The target is an ASCH domain-containing protein.

Target sequence: MKIKVNNTEVEAYKLLMRKPYAEAIANGSKTVEIRDFSDFYHKMFVDKEKEKTFNKYLENPDGSMGIDDIVREDITYIRFTNYNQSWHLDVEIYPPHIISPADEEDVKFVRESYGFNELDEEPAKFKNLTDEDEVPMIFAIPIARVINRENI

Starting minibinder: LLAEFESMDELMRALANMPPEDAAALLSFLLSQRGGGFKKAKSPVNRKMRRARRILKELSREQGTDVYGAAARRRLARRR

Folding the sequences together gives this model.
């Protein structure tokens, strides 16, 4: 879809969000949006060709690639809105990170890099899990700036 | 309950009257909002990603360097 940035039309993706979370982004208190690493968000945020390269790399890994290397870098703008589009918040994002909220290093990374502390208590909830069985995976979408807002 | 829908019938009518891509976006959003906490998804893409994480974590331990987190740090550094 098209949105305006400084009188120029640019491509944006539309995502649904509950209004209070969008208000938190608008006032600066929410610096990262979280989405599940599900089929829907995987299709949106992962570059299929980079993922193919990464999957082959995993057959003989040498430390040259990491998980975030598969993330699309061409998604810059998102319109957050509700189902009937009665409000919207347009933002610029940085490329998403693929992390686990069970991982203390990942949680530390988003806290230190983006001031995002909402995951700080999550690793304690997974202390008795093995990495391979119950570890959740998510997209962490950093908010770079607010572009436009309407009725919010 | 989402504020936009009072019943399953209302939701199903809205889905039937929208483009497929908008319907998929709405359903994905509703399913994510109805679950509490974080849990692993029961999908092939999620399972492959958990395996990839495990492989890179093991490699990090074997090499004594943070192979797992390096890509995220490189992307962060490029923003300067």
């Amino acid at each position: 879809m098209k949105i305006k940035v400084n009188n120029t039309e640019v491509e944006a993706y539309k995502l649904l969000m509950r209004k209070p979370y969008a208000e938190a982004i608008a006032n600066g208190s929410k610096t990262v949006e979280i989405r599940d690493f599900s089929d829907f968000y995987h299709k949106m945020f992962v570059d299929k060709e980079k993922e193919k390269t990464f999957n082959k790399y995993l057959e003989n890994p040498d430390g040259s690639m990491g998980i975030d290397d598969i993330v699309r870098e061409d998604i810059t703008y998102i319109r957050f809105t509700n189902y009937n589009q009665s409000w919207h918040l347009d933002v610029e994002i940085y490329p998403p990170h693929i992390i686990s909220p069970a991982d203390e290093e990942d949680v530390k990374f988003v806290r230190e890099s983006y001031g995002f502390n909402e995951l700080d208590e999550e690793p304690a909830k997974f202390k008795n899990l093995t990495d391979e069985d119950e570890v959740p995976m998510i997209f962490a979408i950093p908010i770079a700036r607010v572009i436009n807002r309407e009725n919010i | 309950l989402l504020a936009e829908f009072e019943s399953m019938d209302e939701l199903m009518r809205a889905l039937a009257n929208m483009p497929p891509e908008d319907a998929a976006a709405l359903l994905s959003f509703l399913l994510s909002q109805r679950g509490g906490g974080f849990k692993k998804a029961k999908s092939p893409v999620n399972r492959k990603m958990r395996r990839a994480r495990r492989i890179l974590k093991e490699l990090s331990r074997e090499q004594g360097t943070d192979v797992y987190g390096a890509a995220a740090r490189r992307r962060l550094a490029r923003r300067r």

All complexes described here are modeled, and the binding outcomes are predictions drawn from them, not measurements.

## Round 1

We begin with F29E/N46H/A72K. Binder F29 lies against target L16 and M17, N46 hydrogen-bonds to the target's F37 backbone, and A72 touches target F109. In silico, these changes should leave affinity about the same, so we keep the starting design.

K72 gains a salt bridge to target D68 and a bond to the I98 backbone, while H46 reaches target M137. E29 trades its packing for a place between target R35 and the like-charged E33. Gains and losses may cancel.

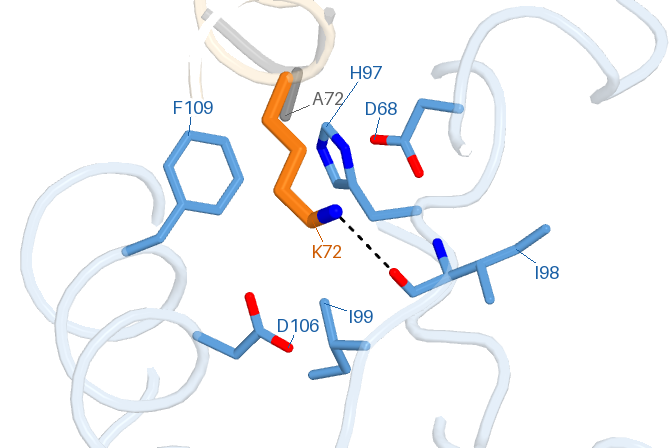
A72K near target D68, I98 and F109, with the old side chain gray, the new one orange and target residues blue. Each close-up shows one of several predicted models, with close polar atoms joined by dashes; a bond that most other predictions lack is treated as absent in the text.

## Round 2

D22E/N46E alters the binder's salt bridge to target K14 and its bond to the target's F37 backbone. Predicted binding is preserved, and neither change is kept.

The longer E22 only grazes target K14, and E46 bonds to the backbone of target M137 instead. Neither original polar contact seems indispensable.

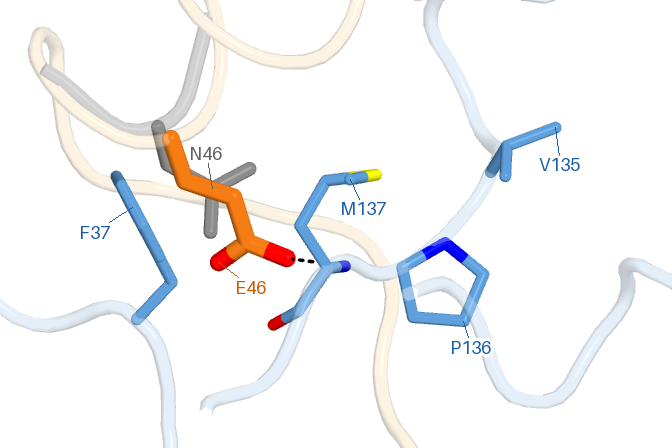
N46E beside target F37, P136 and M137.

## Round 3

In F29V/S32R/V45H, binder F29 starts on target L16 and M17, S32 just brushes target D36, and V45 rests on target F37, D39 and H42. The set is computed to be binding-neutral and is left behind.

V29 shifts to target R35, R32 pairs with target D36, and H45 hydrogen-bonds to target H42. New polar contacts plausibly offset the lost hydrophobic packing.

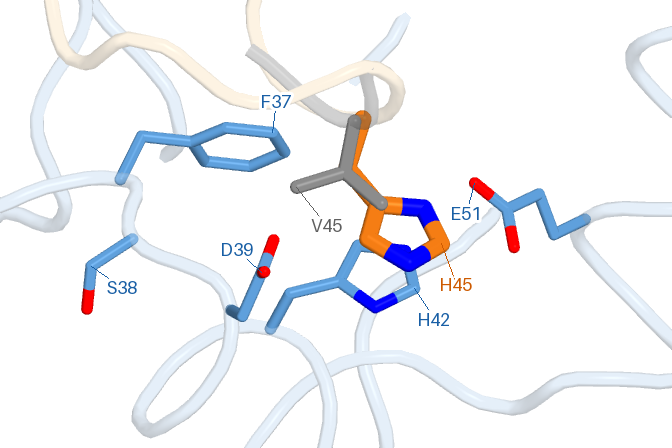
V45H with target F37, D39 and H42.

## Round 4

Next is F5L/Q63Y/L76N. Binder F5 touches target Y83, Q63 skims target D62 and G63, and L76, in helix 4, covers target F109, S113 and Y114. One would expect this variant to bind more weakly than the starting design, which stays.

L5 still meets target Y83, but Y63 and N76 find no lasting partner. A polar amide probably suits the aromatic patch poorly, though the other changes may contribute.

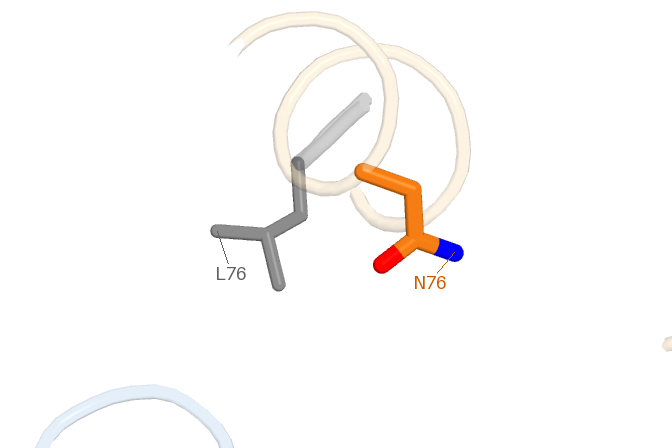
L76N, with the old binder laid onto the new pose and no target residue close enough to draw.

## Round 5

F29Y/R53I/R75Y changes the binder ring on target L16 and M17, along with two arginines: R53 pairs with target D103, and R75 with target E73 while bonding to the D68 backbone. The modeled effect is reduced target engagement, and the set is dropped.

Y29 keeps its packing, I53 touches target I67 and M137, and Y75 moves to target Y94 and Y114. Both salt bridges disappear, which likely matters on so acidic a surface.

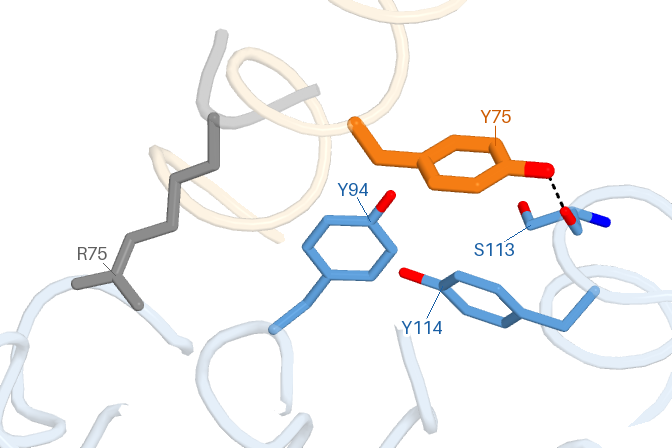
R75Y near target Y94, S113 and Y114, with the old binder laid onto the new pose.

## Round 6

Q33E/V45E/N46H replaces the binder's hydrogen-bond partners for target R18 and F37, and the valine lying on target F37, D39 and H42. In silico, affinity should hardly move, so the starting design stands.

E33 forms a salt bridge with target R18 and H46 bonds to the target's M137 backbone, but E45 sits near target D39. That repulsion may use up any gain.

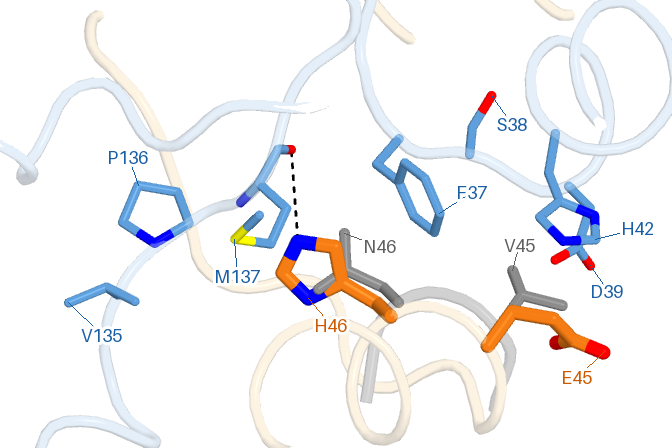
V45E/N46H among target F37, D39, H42 and M137.

## Round 7

With F5Y/L56Y/R79K, binder F5 starts on target Y83, L56 of helix 3 nestles among target F54, L58, G66 and I67, and R79 contacts target Y94 and Y114. Predicted binding is severely impaired, and the changes are discarded.

The binder can no longer be placed reliably, so there are no new contacts to read. Tyrosine may be too bulky for the site around L56, but that is a guess.

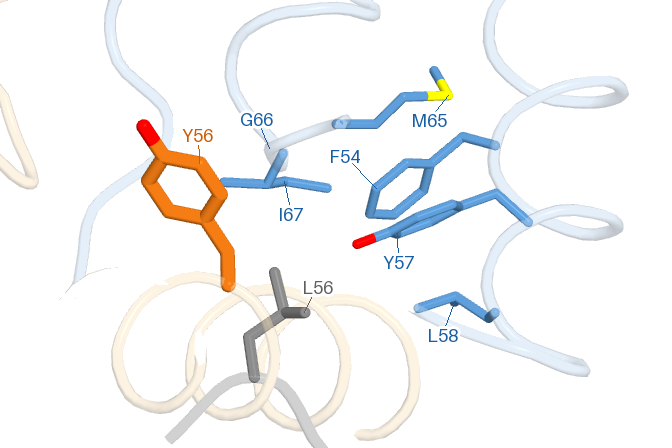
L56Y with target F54, L58, G66 and I67.

## Round 8

Now take A25M/F29R/K57N. Binder A25 touches target F40, F29 covers target L16 and M17, and K57 pairs with target D103 and E105. The combination is a large computed loss for binding and is not kept.

M25 adds packing along target K14 to L16. R29 bonds to the target backbone but approaches the positive R35, and N57 loses both salt bridges. Poorer charge matching is a likely cause, though no change is isolated.

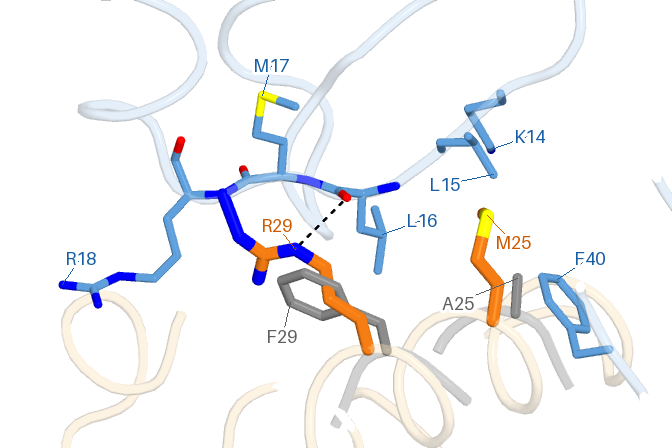
A25M/F29R beside target K14, L16, M17 and F40.

## Round 9

A25E/Q63L changes the binder alanine on target F40 and the glutamine at the fringe of target D62 and G63. One would expect weaker binding than with the starting design, which we retain.

E25 gains a salt bridge to target K14 and a bond to the L16 backbone, while L63 makes no stable contact. Some packing on target Y83, D39 and F37 slips elsewhere, but the contacts do not clearly explain the result.

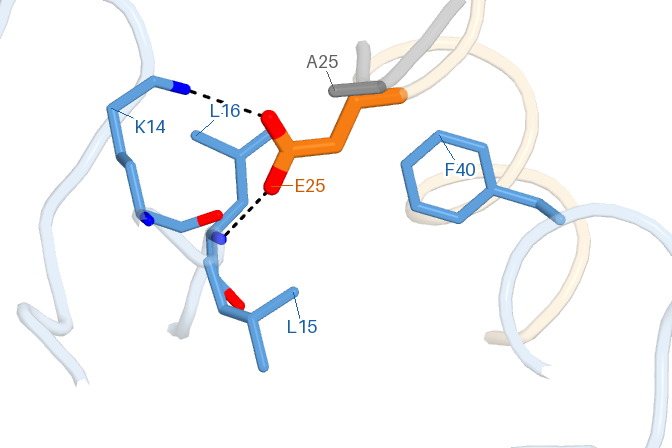
A25E with target K14, L15, L16 and F40.

## Round 10

In F38V/A52L/R54H, the binder's loop residue F38 starts in a pocket of target I34, P101, L119, E122, P136 and I138. A52 touches target F54, and R54 target E132. Modeled engagement falls sharply, and the set is dropped.

V38 reaches only the two prolines, L52 adds target L58, and H54 loses steady contact. An underfilled pocket is my first suspect, although the lost arginine could also count.

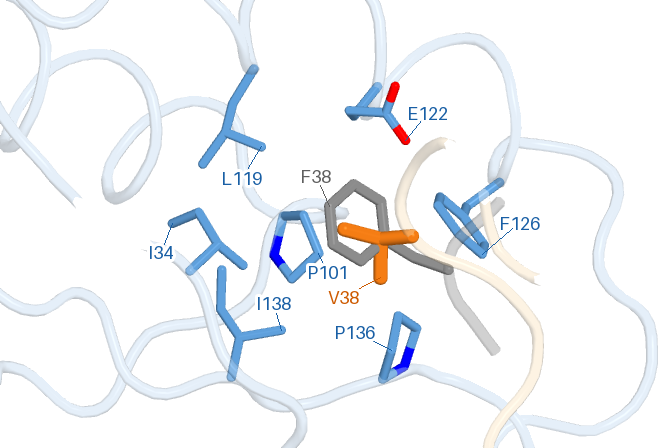
F38V among target I34, P101, L119, P136 and I138.

## Round 11

E4D/I55Q changes binder E4, which leans on target Y83, and I55, which lightly touches target L58 and P61. In silico, the pair should lower affinity, so it is not adopted.

The shorter D4 scarcely reaches target Y83. Q55 bonds to the target's L58 backbone, while binder L59 leaves target D62. The new bond may not repay the cost of stripping water from an amide.

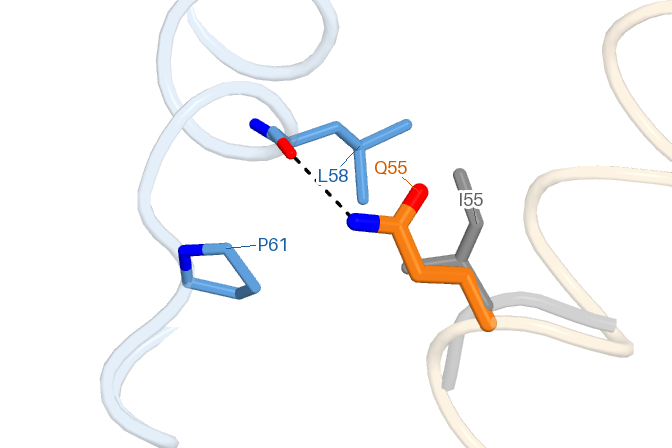
I55Q beside target L58 and P61.

## Round 12

For A24E/Q33V/L76A, binder A24 starts at the edge of target F40, Q33 bonds to target R18, and L76 lies on target F109, S113 and Y114. Binding is predicted to be preserved, and the starting design remains the best design so far.

E24 settles against target F40, V33 lets go of target R18, and A76 retains only target F109. The full leucine thus seems dispensable, and alanine keeps a nonpolar contact that asparagine lost in round 4.

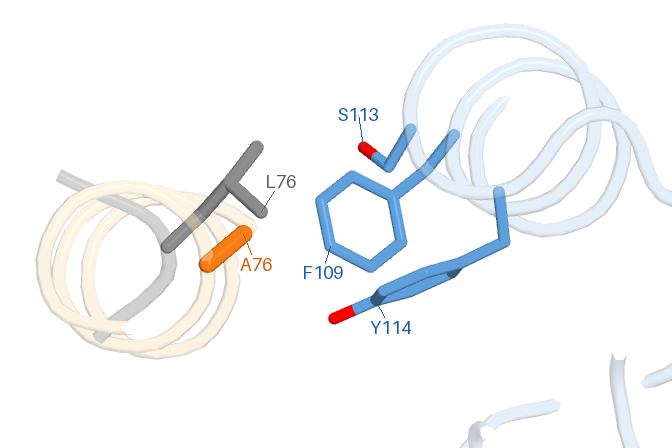
L76A with target F109, S113 and Y114.

## Round 13

A25N/G69R changes the binder alanine on target F40 and a helix 4 glycine with no stable partner. The pair is a predicted gain for binding and becomes the best design so far.

N25 stays on target F40 and adds a bond to the K14 backbone. R69 bridges target D68 and D106, bonds to the I98 backbone and lies against F109. Arginine seems well matched to two acids beside an aromatic ring, though either change could supply the gain.

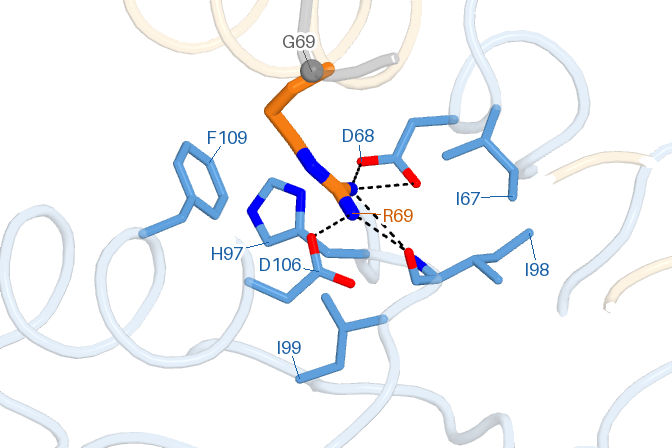
G69R among target D68, I98, D106 and F109.

## Round 14

V45M/Y68K/R69Y is made on the A25N/G69R design. Binder V45 touches target F37 and H42, Y68 packs and bonds with target I67 and D106, and R69 bridges target D68 and D106. One would expect weaker binding than with the best design so far, which stays.

M45 adds target S38, K68 pairs with target D103 and D106, and Y69 contacts target E105, D106 and F109. These apparently fail to replace the lost hold on target I67, D68 and I98, suggesting that placement of the charge matters.

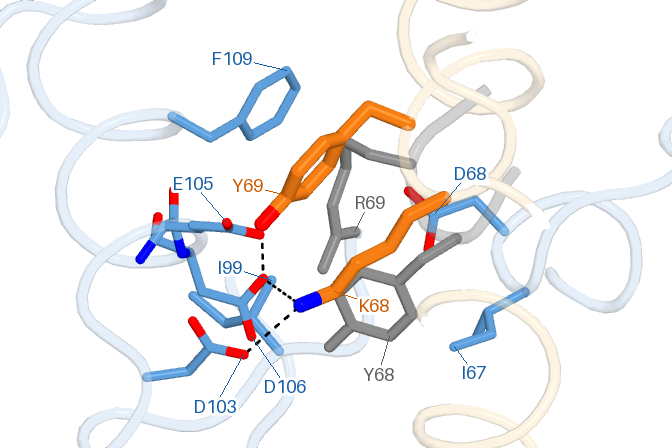
Y68K/R69Y near target I67, D68, D103, D106 and F109.

## Round 15

In S28A/K40T/N46Q, binder S28 starts against target F40 and Y41, K40 pairs with target E134, and N46 bonds to the target's F37 backbone. Modeled engagement improves, and all three changes are carried forward with A25N/G69R.

A28 keeps both aromatic contacts, T40 bonds to the backbone of target E134, and Q46 to that of target M137. A less polar residue against the rings and a short anchor in the loop may both help. Binder H46 and E46 reached the same backbone in neutral rounds, so that bond alone may not explain the gain.

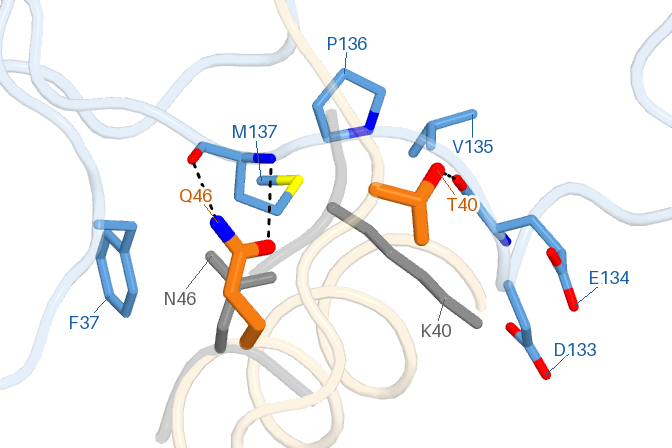
K40T/N46Q beside target F37, E134 and M137.

## Round 16

Next comes R53P/L56M/R79V. Binder R53 pairs with target D103 and E132, L56 sits among target F54, Y57, L58, G66 and I67, and R79 contacts target Y94 and Y114. Predicted binding is impaired, and nothing is kept.

P53 loses its partners, M56 holds only target Y57 and L58, and V79 gives up the bond to target Y114. Beyond these losses, proline may distort helix 3.

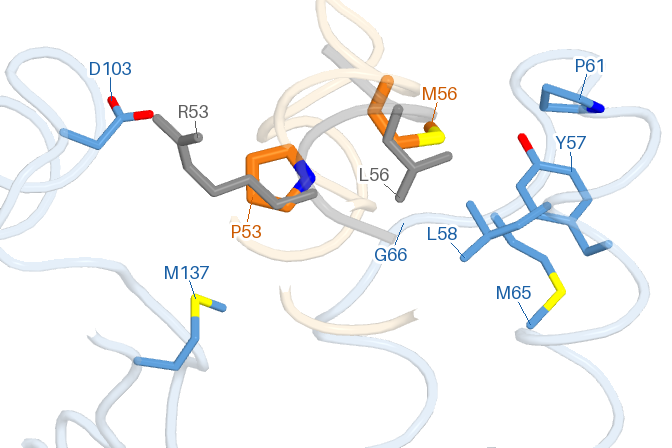
R53P/L56M with target Y57, L58, D103 and M137.

## Round 17

A3G/Q33M changes binder A3, which has no lasting target contact, and Q33, which hydrogen-bonds to target R18. The pair is computed to be binding-neutral and is not adopted.

G3 remains unengaged, while M33 lies along target R18. As round 12 suggested, this hydrogen bond appears optional.

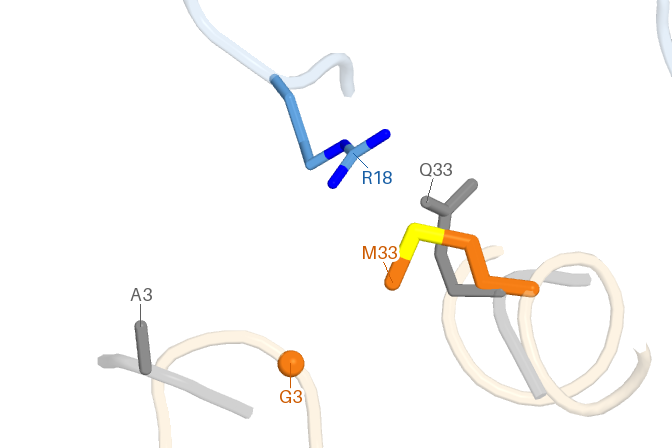
A3G/Q33M, shown with target R18.

## Round 18

F29E/Q33M again replaces the binder's partner for target R18, now together with the ring on target L16 and M17. One would expect this variant to bind more weakly than the best design so far, which stands.

E29 touches only target L16, and M33 behaves as before. Since Q33M was tolerated in round 17, lost aromatic packing is the likelier cause. In rounds 1 and 3, accompanying changes may have masked the cost of removing F29.

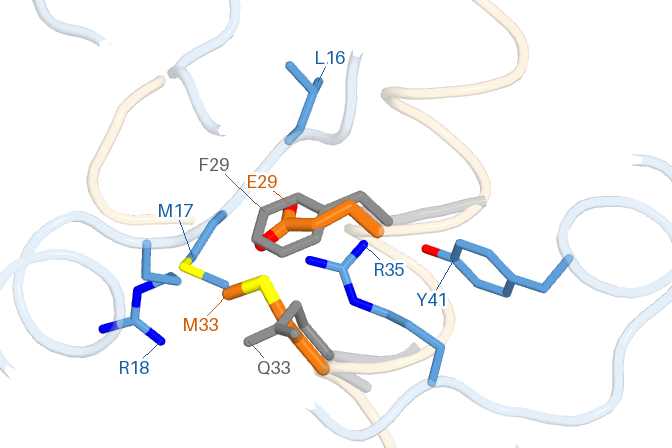
F29E/Q33M near target L16, M17, R18 and R35.

## Round 19

T40R/L56I changes the binder threonine bonded to the target's E134 backbone and the leucine among target F54, Y57, L58, G66 and I67. Predicted engagement is reduced, and both changes are dropped.

R40 exchanges the backbone bond for a salt bridge to target E134, much like the original lysine. I56 loses target Y57 and I67, and binder Y68 leaves target D106. Either the lost backbone anchor or isoleucine's different branching could be responsible.

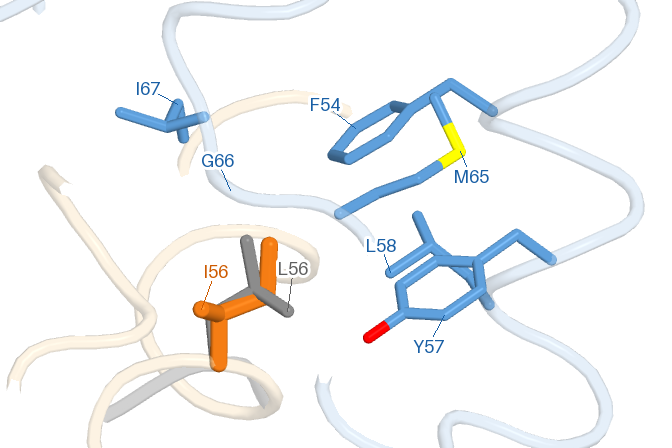
L56I among target F54, Y57, L58 and I67.

## The final design

The best design overall is that of round 15, carrying A25N/S28A/K40T/N46Q/G69R. It is predicted to bind far better than the start, and its interface is modeled with confidence.

Final sequence: LLAEFESMDELMRALANMPPEDAANLLAFLLSQRGGGFKTAKSPVQRKMRRARRILKELSREQGTDVYRAAARRRLARRR

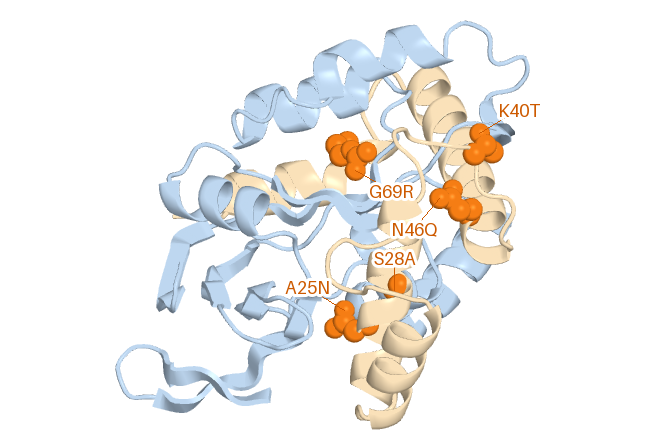
The final complex, with the target pale blue, the binder pale orange and the side chains that differ from the start as orange spheres.

## What the target wants

The predictions favor well-fitted hydrophobic anchors surrounded by positive charge, although every round combined changes, so individual roles are inferred. On the binder, that means phenylalanine at 38 for the pocket around target L119 and I138, leucine at 56 between target F54 and I67, and probably phenylalanine at 29 over target L16 and M17. Binder Y68 and the untested M49 add packing around target I67.

For the target's acids, the predictions favor binder R53 and K57 near target D103, E105 and E132, R69 between target D68 and D106, and R75 at target E73. They also favor neutral polar side chains that reach the target backbone, as binder N25, T40 and Q46 do, and a small A28 against target F40 and Y41. Binder position 33 is permissive, and 76 tolerates alanine.

The models argue against shrinking binder F38, reshaping L56, removing the arginines and lysine that face target acids, putting proline into helix 3, or placing polar amides at 55 and 76. Extra contacts alone are a poor guide, since several variants gain them while their predicted binding falls.